The binding site on this target, a RiboL-PSP-HEPN domain-containing protein from Pseudomonadota, poses a problem of mixed chemistry. Its helices present a tryptophan and several aliphatic side chains among glutamines, threonines, arginines and a lysine. A binder has to cover the nonpolar patches while finding partners for the polar groups it takes out of water.

Target sequence: MKESVFPDIDGAFTWYIATKDGLRGLRAAIQCGAVLSEDIGDELYGMTLSEWQDYLRRQTVKHGVFATLALFAACEGGIRRDFEWRAMGEFGQTHAQRFRKLQVQAGDNAVPLNNILTGWIGAEGDKAWLRQRLLQLLTLFRQRNDLAHGRIAEDVAVERVYDLLCRIREKWCAAVPDFRGF

Starting design, a 65-residue minibinder: MSEKEILEKILYAMFKIPFDFMNFLDDNGIDSEEAKKTFEDMDSFIQNFAKKHGLNEFEVLSGKR

The two are predicted to dock like this:
Amino acid sequence: MKESVFPDIDGAFTWYIATKDGLRGLRAAIQCGAVLSEDIGDELYGMTLSEWQDYLRRQTVKHGVFATLALFAACEGGIRRDFEWRAMGEFGQTHAQRFRKLQVQAGDNAVPLNNILTGWIGAEGDKAWLRQRLLQLLTLFRQRNDLAHGRIAEDVAVERVYDLLCRIREKWCAAVPDFRGF
Amino acid sequence: MSEKEILEKILYAMFKIPFDFMNFLDDNGIDSEEAKKTFEDMDSFIQNFAKKHGLNEFEVLSGKR
């Protein structure tokens, strides 16, 4: 069983904040004598303010894209860890038989994330609020796929994605007491 | 664009309403029975639209068949 670099979305978001602050502070650190690796330093030490601002803008966009993908990876990892635990059924896990059937049907292949999610929607679909949050999550993973293929949405913000994932996690945990979260 | 593809785009757009409504209710601390009923009516209306036109909500939202 592989562990994610980010075991939950809170860890991924904390990493985003810490590294975002690092990017914003890099020029000041250079001005105060910070030593960079030679390959990076040779390019950065000679930048004008205008060049620096352009560099920072471009790096901030890349950083946001990768942070967003990290949030989705942490979310999927949590959902998959819960699925694997739940399909075992040894502790009376809610919906264990439903998820075991999905696992058996996949055999040696990984169960597609969409099948896990539609399994949850089928199991809890009479709870309109949870159903709609799970449907919302399907659209978020569709957007993740677009982002991974190099299509950048103008208004995709890391903080907004994190907020939506937190709201989904909260509703899911409230509706399913043994849901392990992400 | 086929008629089915148009209906799928309409269905996808319809889901924006309950998604935004949930966030609105949460942000303002609204927990009234009227708000809950309104949300359930939105959910039911969208499900009935999908059923009427033979659309699969999961495929439309995920972009997968």
């Amino acid at each position: 069983m592989k562990e994610s670099v980010f075991p939950d979305i809170d860890g991924a978001f904390t990493w985003y904040i810490a590294t975002k602050d690092g990017l914003r502070g890099l020029r000041a650190a250079i001005q105060c004598g910070a030593v960079l690796s030679e390959d990076i330093g040779d390019e950065l030490y000679g930048m004008t303010l205008s060049e620096w601002q352009d560099y920072l803008r471009r790096q901030t966009v890349k950083h946001g894209v990768f942070a967003t993908l990290a949030l989705f990876a942490a979310c999927e990892g949590g959902i998959r860890r819960d699925f694997e635990w739940r399909a075992m059924g040894e502790f009376g896990q809610t919906h264990a038989q439903r998820f075991r059937k999905l696992q058996v049907q996949a055999g040696d292949n990984a169960v597609p994330l969409n099948n896990i999610l539609t399994g949850w929607i089928g199991a809890e679909g009479d709870k309109a609020w949870l159903r709609q949050r799970l449907l919302q999550l399907l659209t978020l993973f569709r957007q993740r796929n677009d982002l991974a293929h190099g299509r950048i949405a103008e208004d995709v913000a890391v903080e907004r994605v994190y907020d939506l994932l937190c709201r989904i996690r909260e509703k899911w945990c409230a509706a399913v007491p043994d849901f392990r979260g992400f | 664009m086929s008629e089915k593809e148009i209906l799928e785009k309409i269905l996808y757009a319809m889901f924006k309403i309950p998604f935004d409504f949930m966030n609105f209710l949460d942000d303002n601390g609204i927990d009234s029975e009227e708000a809950k009923k309104t949300f359930e009516d939105m959910d039911s209306f969208i499900q009935n639209f999908a059923k009427k036109h033979g659309l699969n909500e999961f495929e439309v939202l995920s972009g997968k068949r």

All structures and binding effects here are computed estimates that only experiments could confirm.

Residues numbered above 100 belong to the target, and those up to 65 to the binder. The binder's first helix lies along Trp129, Gln132, Arg133 and Arg167, its second meets Ala128 and Arg131, and its third reaches Ile121, Leu135 and Arg142. Each round makes substitutions in the reference, the best design so far, and is judged against it.

## Round 1: positions 22 and 58

Methionine 22 to glutamine is paired with phenylalanine 58 to glutamate. Met22, in the first helix, packs against the target's Trp129, Gln132 and Arg133, and Phe58, in the third, against Thr118, Ile121 and Leu135.

The variant scores above the starting design and becomes the reference. Gln22 keeps Trp129 and Arg133, while Glu58 touches Ile121 and Leu138. The binder's Ser62 also gains Leu138, and Lys64 gains Asn114. Trading two hydrophobic residues for polar ones may let the binder's tail settle closer, but neither substitution can be credited individually.

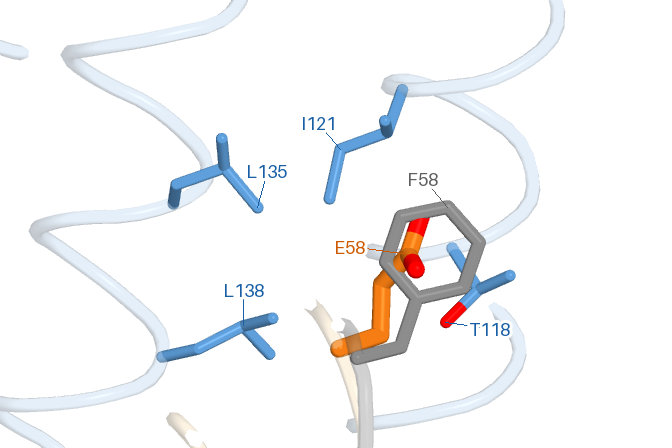
Phenylalanine 58 to glutamate, with the old side chain gray, the new one orange, and the target's Thr118, Ile121, Leu135 and Leu138 blue. These views use one predicted model apiece and draw its polar contacts as dashes; some don't hold up in repeat predictions, and the text doesn't count them.

## Round 2: positions 27 and 62

The substitutions are aspartate 27 to tryptophan and serine 62 to tyrosine. Asp27, in the first helix, forms a salt bridge with the target's Arg167. Ser62, in the third, rests on Leu138.

Computed binding goes down sharply, and the binder cannot be placed reliably. Tryptophan cannot replace the charge pair, and two new aromatic rings may also crowd the interface.

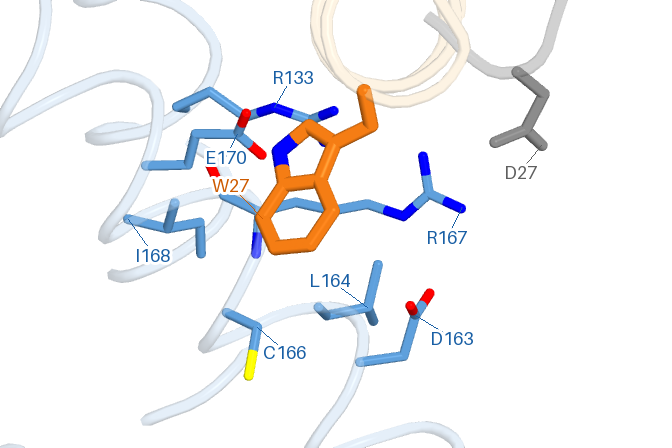
Aspartate 27 to tryptophan, overlaid on the earlier pose near the target's Arg133, Asp163, Arg167 and Glu170.

## Round 3: positions 23 and 62

Asparagine 23 to glutamine comes with serine 62 to aspartate. Asn23, in the first helix, hydrogen-bonds to the target's Arg133 and lies against Arg167, while Ser62 touches Leu138.

The calculation strongly disfavors the pair and yields no dependable complex. The extra methylene could push the amide out of hydrogen-bonding position, or a carboxylate could be costly beside a leucine.

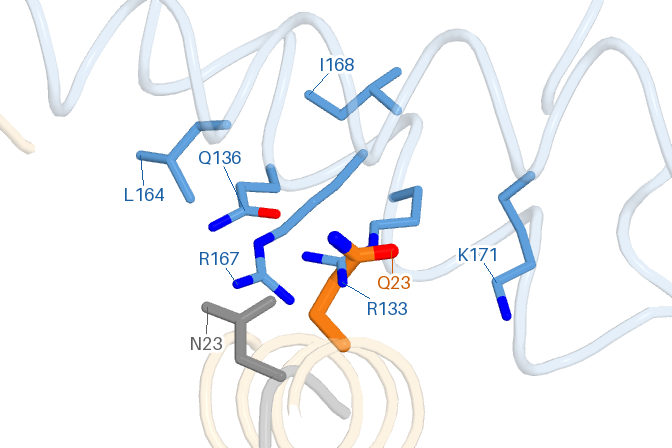
Asparagine 23 to glutamine, overlaid on the earlier pose near the target's Arg133, Gln136 and Arg167.

## Round 4: positions 27 and 63

Aspartate 27 to tryptophan returns, now with glycine 63 to alanine. Asp27 pairs with the target's Arg167, and Gly63, in the terminal loop, only grazes Arg142.

This design scores far below the reference, with its binding mode unresolved. Both variants carrying Trp27 fare similarly, which casts suspicion on the lost salt bridge, although neither tests it alone.

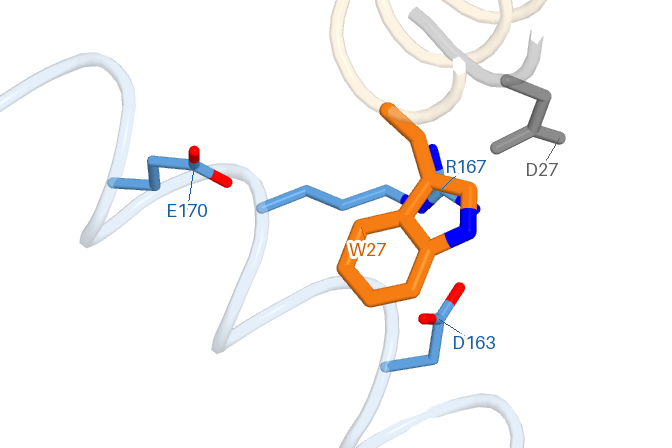
Aspartate 27 to tryptophan, overlaid on the earlier pose beside the target's Asp163, Arg167 and Glu170.

## Round 5: position 19

The sole substitution is phenylalanine 19 to leucine. From the first helix, Phe19 packs against the target's Leu135, Gln136 and Thr139.

By the score, the variant is greatly inferior. The binder shifts, and Leu19 touches Gln132 and Gln136 while losing Leu135 and Thr139. Since leucine is also hydrophobic, the likely explanation is size and shape: a flat ring spans this stretch of helix better than a smaller, branched group.

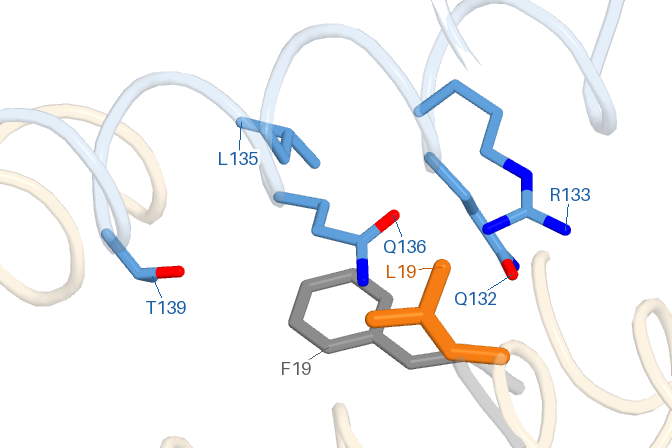
Phenylalanine 19 to leucine, with the target's Gln132, Leu135, Gln136 and Thr139.

## Round 6: positions 39 and 61

This round combines phenylalanine 39 to alanine with leucine 61 to methionine. Phe39, in the second helix, covers the target's Ala128, Trp129 and Gln132. Leu61, in the third, meets Leu135 and Thr139.

Computed binding falls steeply, and no trustworthy pose emerges. Cutting a ring down to a methyl group probably leaves a gap beside Trp129, though the more flexible methionine may contribute.

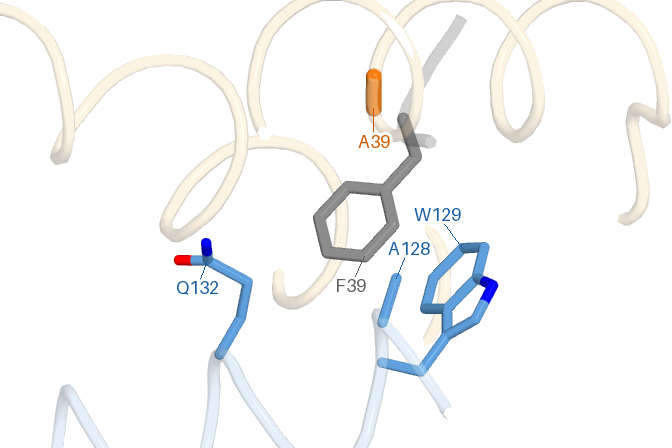
Phenylalanine 39 to alanine, overlaid on the earlier pose with the target's Ala128, Trp129 and Gln132.

## Round 7: positions 25 and 47

Leucine 25 to lysine accompanies glutamine 47 to glutamate. Leu25, in the first helix, leans on the target's Trp129, and Gln47, in the second, on Arg131.

The result scores well below the reference, and its placement is uncertain. Glutamate might be expected to suit an arginine, but the binder's Asp43 and Glu57 already pair with this one. Lysine, meanwhile, may disturb the nonpolar cover over Trp129.

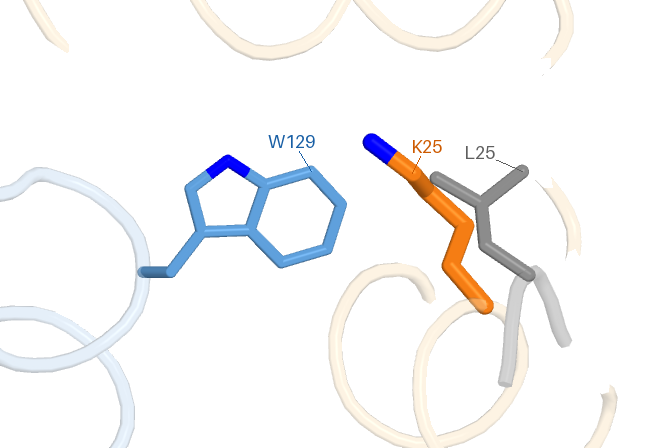
Leucine 25 to lysine, overlaid on the earlier pose next to the target's Trp129.

## Round 8: positions 19 and 61

Phenylalanine 19 to leucine is now combined with leucine 61 to methionine. Both original residues contact the target's Leu135 and Thr139, and Phe19 also touches Gln136.

The combination is heavily disfavored by the calculation, which finds no convincing arrangement. Leu19 alone causes a large drop in round 5, so this shows only that methionine does not rescue it.

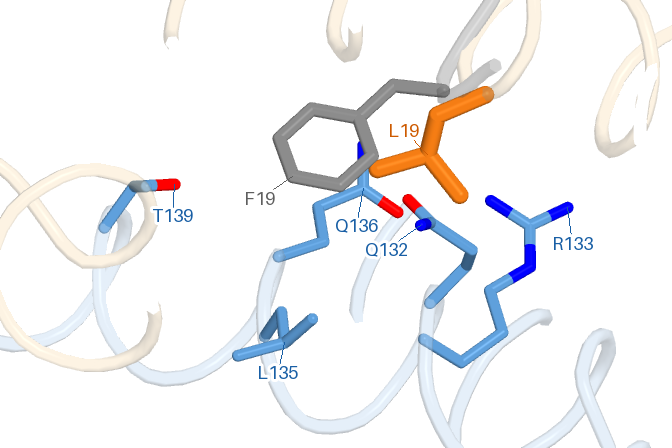
Phenylalanine 19 to leucine, overlaid on the earlier pose with the target's Leu135, Gln136 and Thr139.

## Round 9: positions 43 and 64

Here aspartate 43 to asparagine joins lysine 64 to arginine. Asp43, in the second helix, touches the target's Ala128, forms a salt bridge with Arg131 and hydrogen-bonds to Gln132. Lys64, in the terminal loop, rests against Asn114.

The variant is far inferior by the score and lacks a reliable pose. Asparagine keeps aspartate's shape but removes its charge, so the lost salt bridge is the likelier cause, although the bulkier arginine is not ruled out.

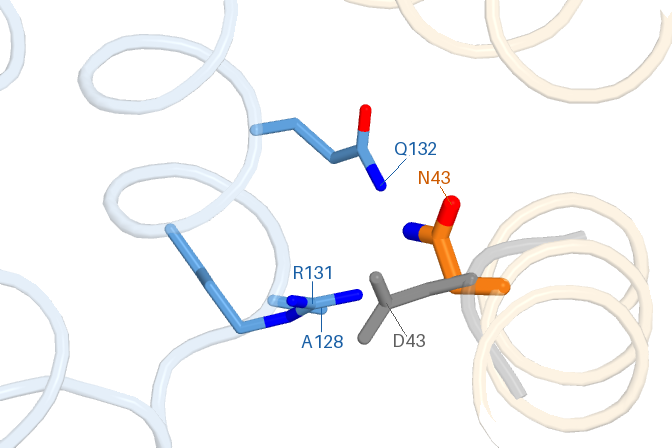
Aspartate 43 to asparagine, overlaid on the earlier pose with the target's Ala128, Arg131 and Gln132.

## Round 10: positions 12 and 26

The first helix receives tyrosine 12 to phenylalanine and aspartate 26 to glutamate. Tyr12 packs against the target's Thr139, and Asp26 currently forms salt bridges with Arg133 and Lys171.

Computed binding goes up, and this variant becomes the reference. Glu26 keeps both salt bridges, adds one with Arg167 and hydrogen-bonds to Trp129. The binder's Gln22 gains a hydrogen bond to the Trp129 backbone, while Phe12 only brushes Thr139 and Arg142. Glutamate's longer reach into the basic cluster plausibly explains the gain, but removing the tyrosine hydroxyl may also matter.

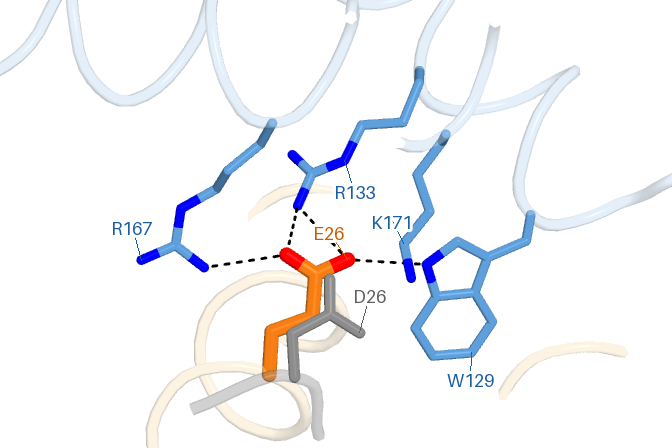
Aspartate 26 to glutamate, among the target's Trp129, Arg133, Arg167 and Lys171.

## Round 11: position 19

Phenylalanine 19 to tryptophan is tried alone. The existing ring lies across the target's Leu135, Gln136 and Thr139.

The calculation favors the substitution, making this the new reference. Trp19 packs against Gln132, Gln136 and Thr139 and hydrogen-bonds to Gln132, including its backbone. Elsewhere, Glu26 gains packing with Trp129 but loses its salt bridge to Lys171, and Leu61 loses packing with Thr139. Together with round 5, this suggests that the partly polar surface rewards a broad ring, especially one with an NH to donate.

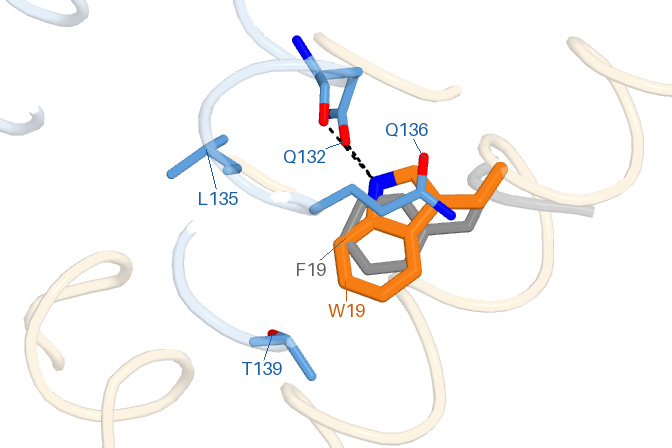
Phenylalanine 19 to tryptophan, with the target's Gln132, Leu135, Gln136 and Thr139.

## Round 12: position 62

The substitution is serine 62 to isoleucine. In the current reference, Ser62 makes only glancing contact with the target's Asn114, Leu138 and Arg142.

The variant scores about level with the reference, which stays in place. Ile62 packs against Asn114 and Leu138, and Leu61 regains Thr139. Added contact need not improve a design, perhaps because this spot lies at the rim of the interface.

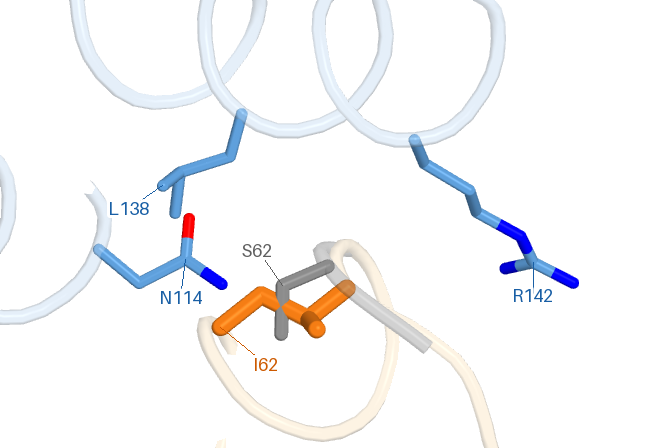
Serine 62 to isoleucine, near the target's Asn114, Leu138 and Arg142.

## Round 13: position 65

Arginine 65 to lysine alters the binder's C-terminal residue, which has no persistent contact with the target.

Computed binding is essentially unchanged, and the reference is kept. Lys65 likewise finds no steady partner, as might be expected when one positive side chain replaces another on a loose end.

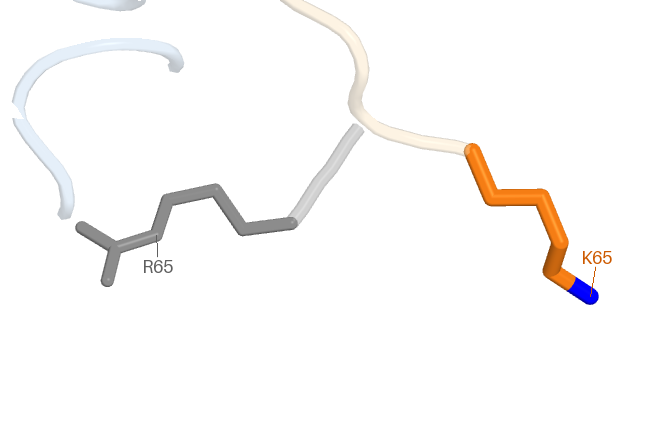
Arginine 65 to lysine, with the old binder overlaid on the new pose and no target residue close enough to draw.

## Round 14: positions 22 and 26

Glutamine 22 to phenylalanine is made alongside glutamate 26 to tryptophan. Both original residues hydrogen-bond to the target's Trp129 and pack against it. Gln22 also touches Arg133, while Glu26 forms salt bridges with Arg133 and Arg167 and rests on Lys171.

The design scores far below the reference, with no credible docking geometry. Aromatic rings can stack against tryptophan and arginine, but here they would replace a network of polar bonds and probably crowd the space.

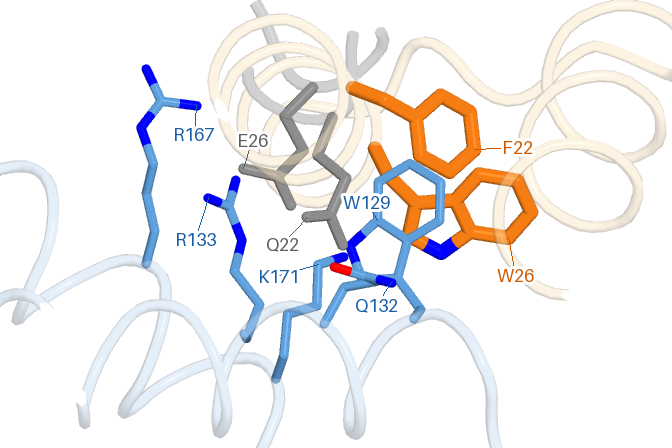
Glutamine 22 to phenylalanine and glutamate 26 to tryptophan, overlaid on the earlier pose near the target's Trp129, Arg133, Arg167 and Lys171.

## Round 15: positions 39 and 57

Phenylalanine 39 to leucine is coupled with glutamate 57 to tyrosine. Phe39 contacts the target's Ala128, Trp129 and Gln132, and Glu57, in the third helix, forms a salt bridge with Arg131.

Computed binding goes down a long way. Leu39 retains only Trp129, and Tyr57 lies against Leu135 instead of pairing with Arg131. Glu26 recovers its salt bridge to Lys171 but loses its hydrogen bond to Trp129, while Gln47 leaves Arg131 and Glu58 leaves Leu138. The smaller side chain and the missing charge could each loosen the fit.

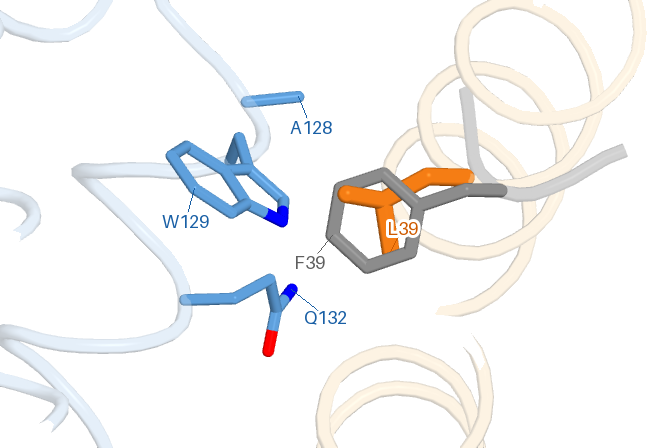
Phenylalanine 39 to leucine, with the target's Ala128, Trp129 and Gln132.

## Round 16: positions 23 and 62

The substitutions are asparagine 23 to glycine and serine 62 to phenylalanine. Asn23 hydrogen-bonds to the target's Arg133 and touches Arg167, while Ser62 skims Asn114, Leu138 and Arg142.

The variant is inferior by the score. Phe62 packs against Asn114, Leu138, Phe141 and Arg142, but Gly23 scarcely reaches Arg133 or Arg167, and Glu58 loses Ile121. Glycine removes a hydrogen bond and tends to destabilize helices, which may outweigh any benefit from the new ring.

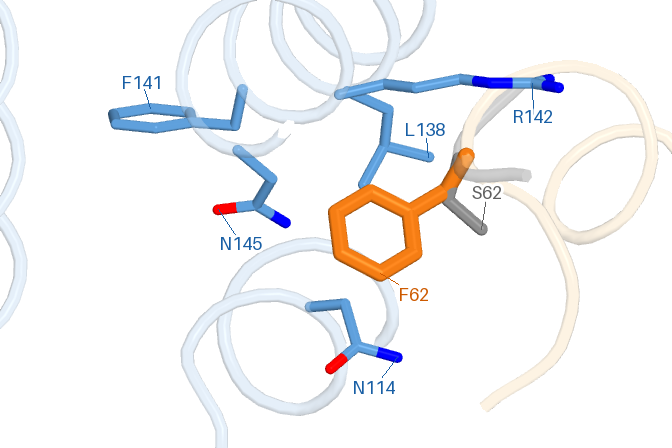
Serine 62 to phenylalanine, with the target's Asn114, Leu138, Phe141 and Arg142.

## Round 17: positions 22 and 23

Glutamine 22 to lysine is paired with asparagine 23 to aspartate. Gln22 hydrogen-bonds to the backbone of the target's Trp129 and packs against Trp129 and Arg133. Asn23 engages Arg133 and Arg167.

The calculation strongly disfavors this variant and cannot settle on a pose. Lysine would put a positive charge beside Arg133. Aspartate looks complementary to the arginines, but could repel the neighboring Glu26 and Asp27.

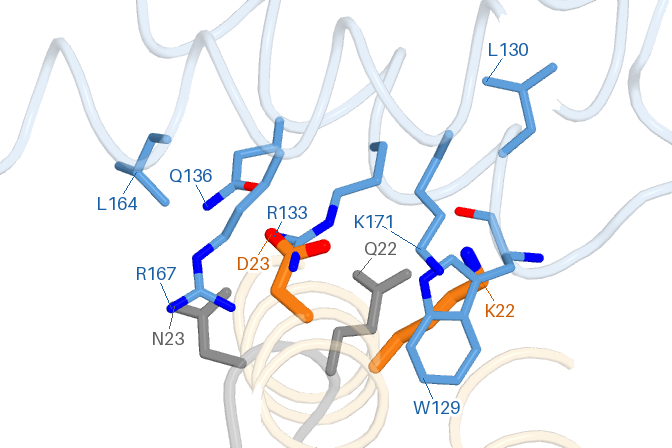
Glutamine 22 to lysine and asparagine 23 to aspartate, overlaid on the earlier pose near the target's Trp129, Arg133 and Arg167.

## The resulting design

The best design overall is the reference from round 11. It carries Phe12, Trp19, Gln22, Glu26 and Glu58, scores far above the starting design, and has a confidently predicted interface.

Final sequence: MSEKEILEKILFAMFKIPWDFQNFLEDNGIDSEEAKKTFEDMDSFIQNFAKKHGLNEEEVLSGKR

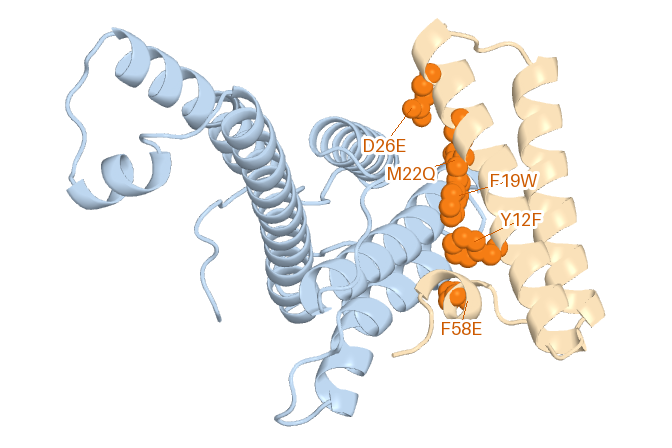
The whole final complex, with the target pale blue, the binder pale orange, and side chains that differ from the start shown as orange spheres.

## What the target wants

The predictions favor a large aromatic residue at binder position 19, against the target's Gln132, Gln136 and Thr139. This is the firmest lesson, because single substitutions place tryptophan above phenylalanine and leucine far below it. The best design also covers Trp129 with Leu25 and Phe39, and Leu135 with Phe15 and Leu61.

Around this packing, the predictions favor acids facing the target's arginines: Glu26 toward Arg133 and Arg167, Asp27 toward Arg167, and Asp43 and Glu57 toward Arg131. Neutral amides at positions 22 and 23 supply hydrogen bonds to Trp129 and Arg133. These preferences rest on paired substitutions and are less certain.

The changes to avoid, by these calculations, are shrinking the rings at 19 and 39, replacing the salt-bridging acids with neutral or aromatic residues, and placing lysine at 22 or 25. Added bulk at 62 and an exchange of basic residues at 65 bring no predicted gain.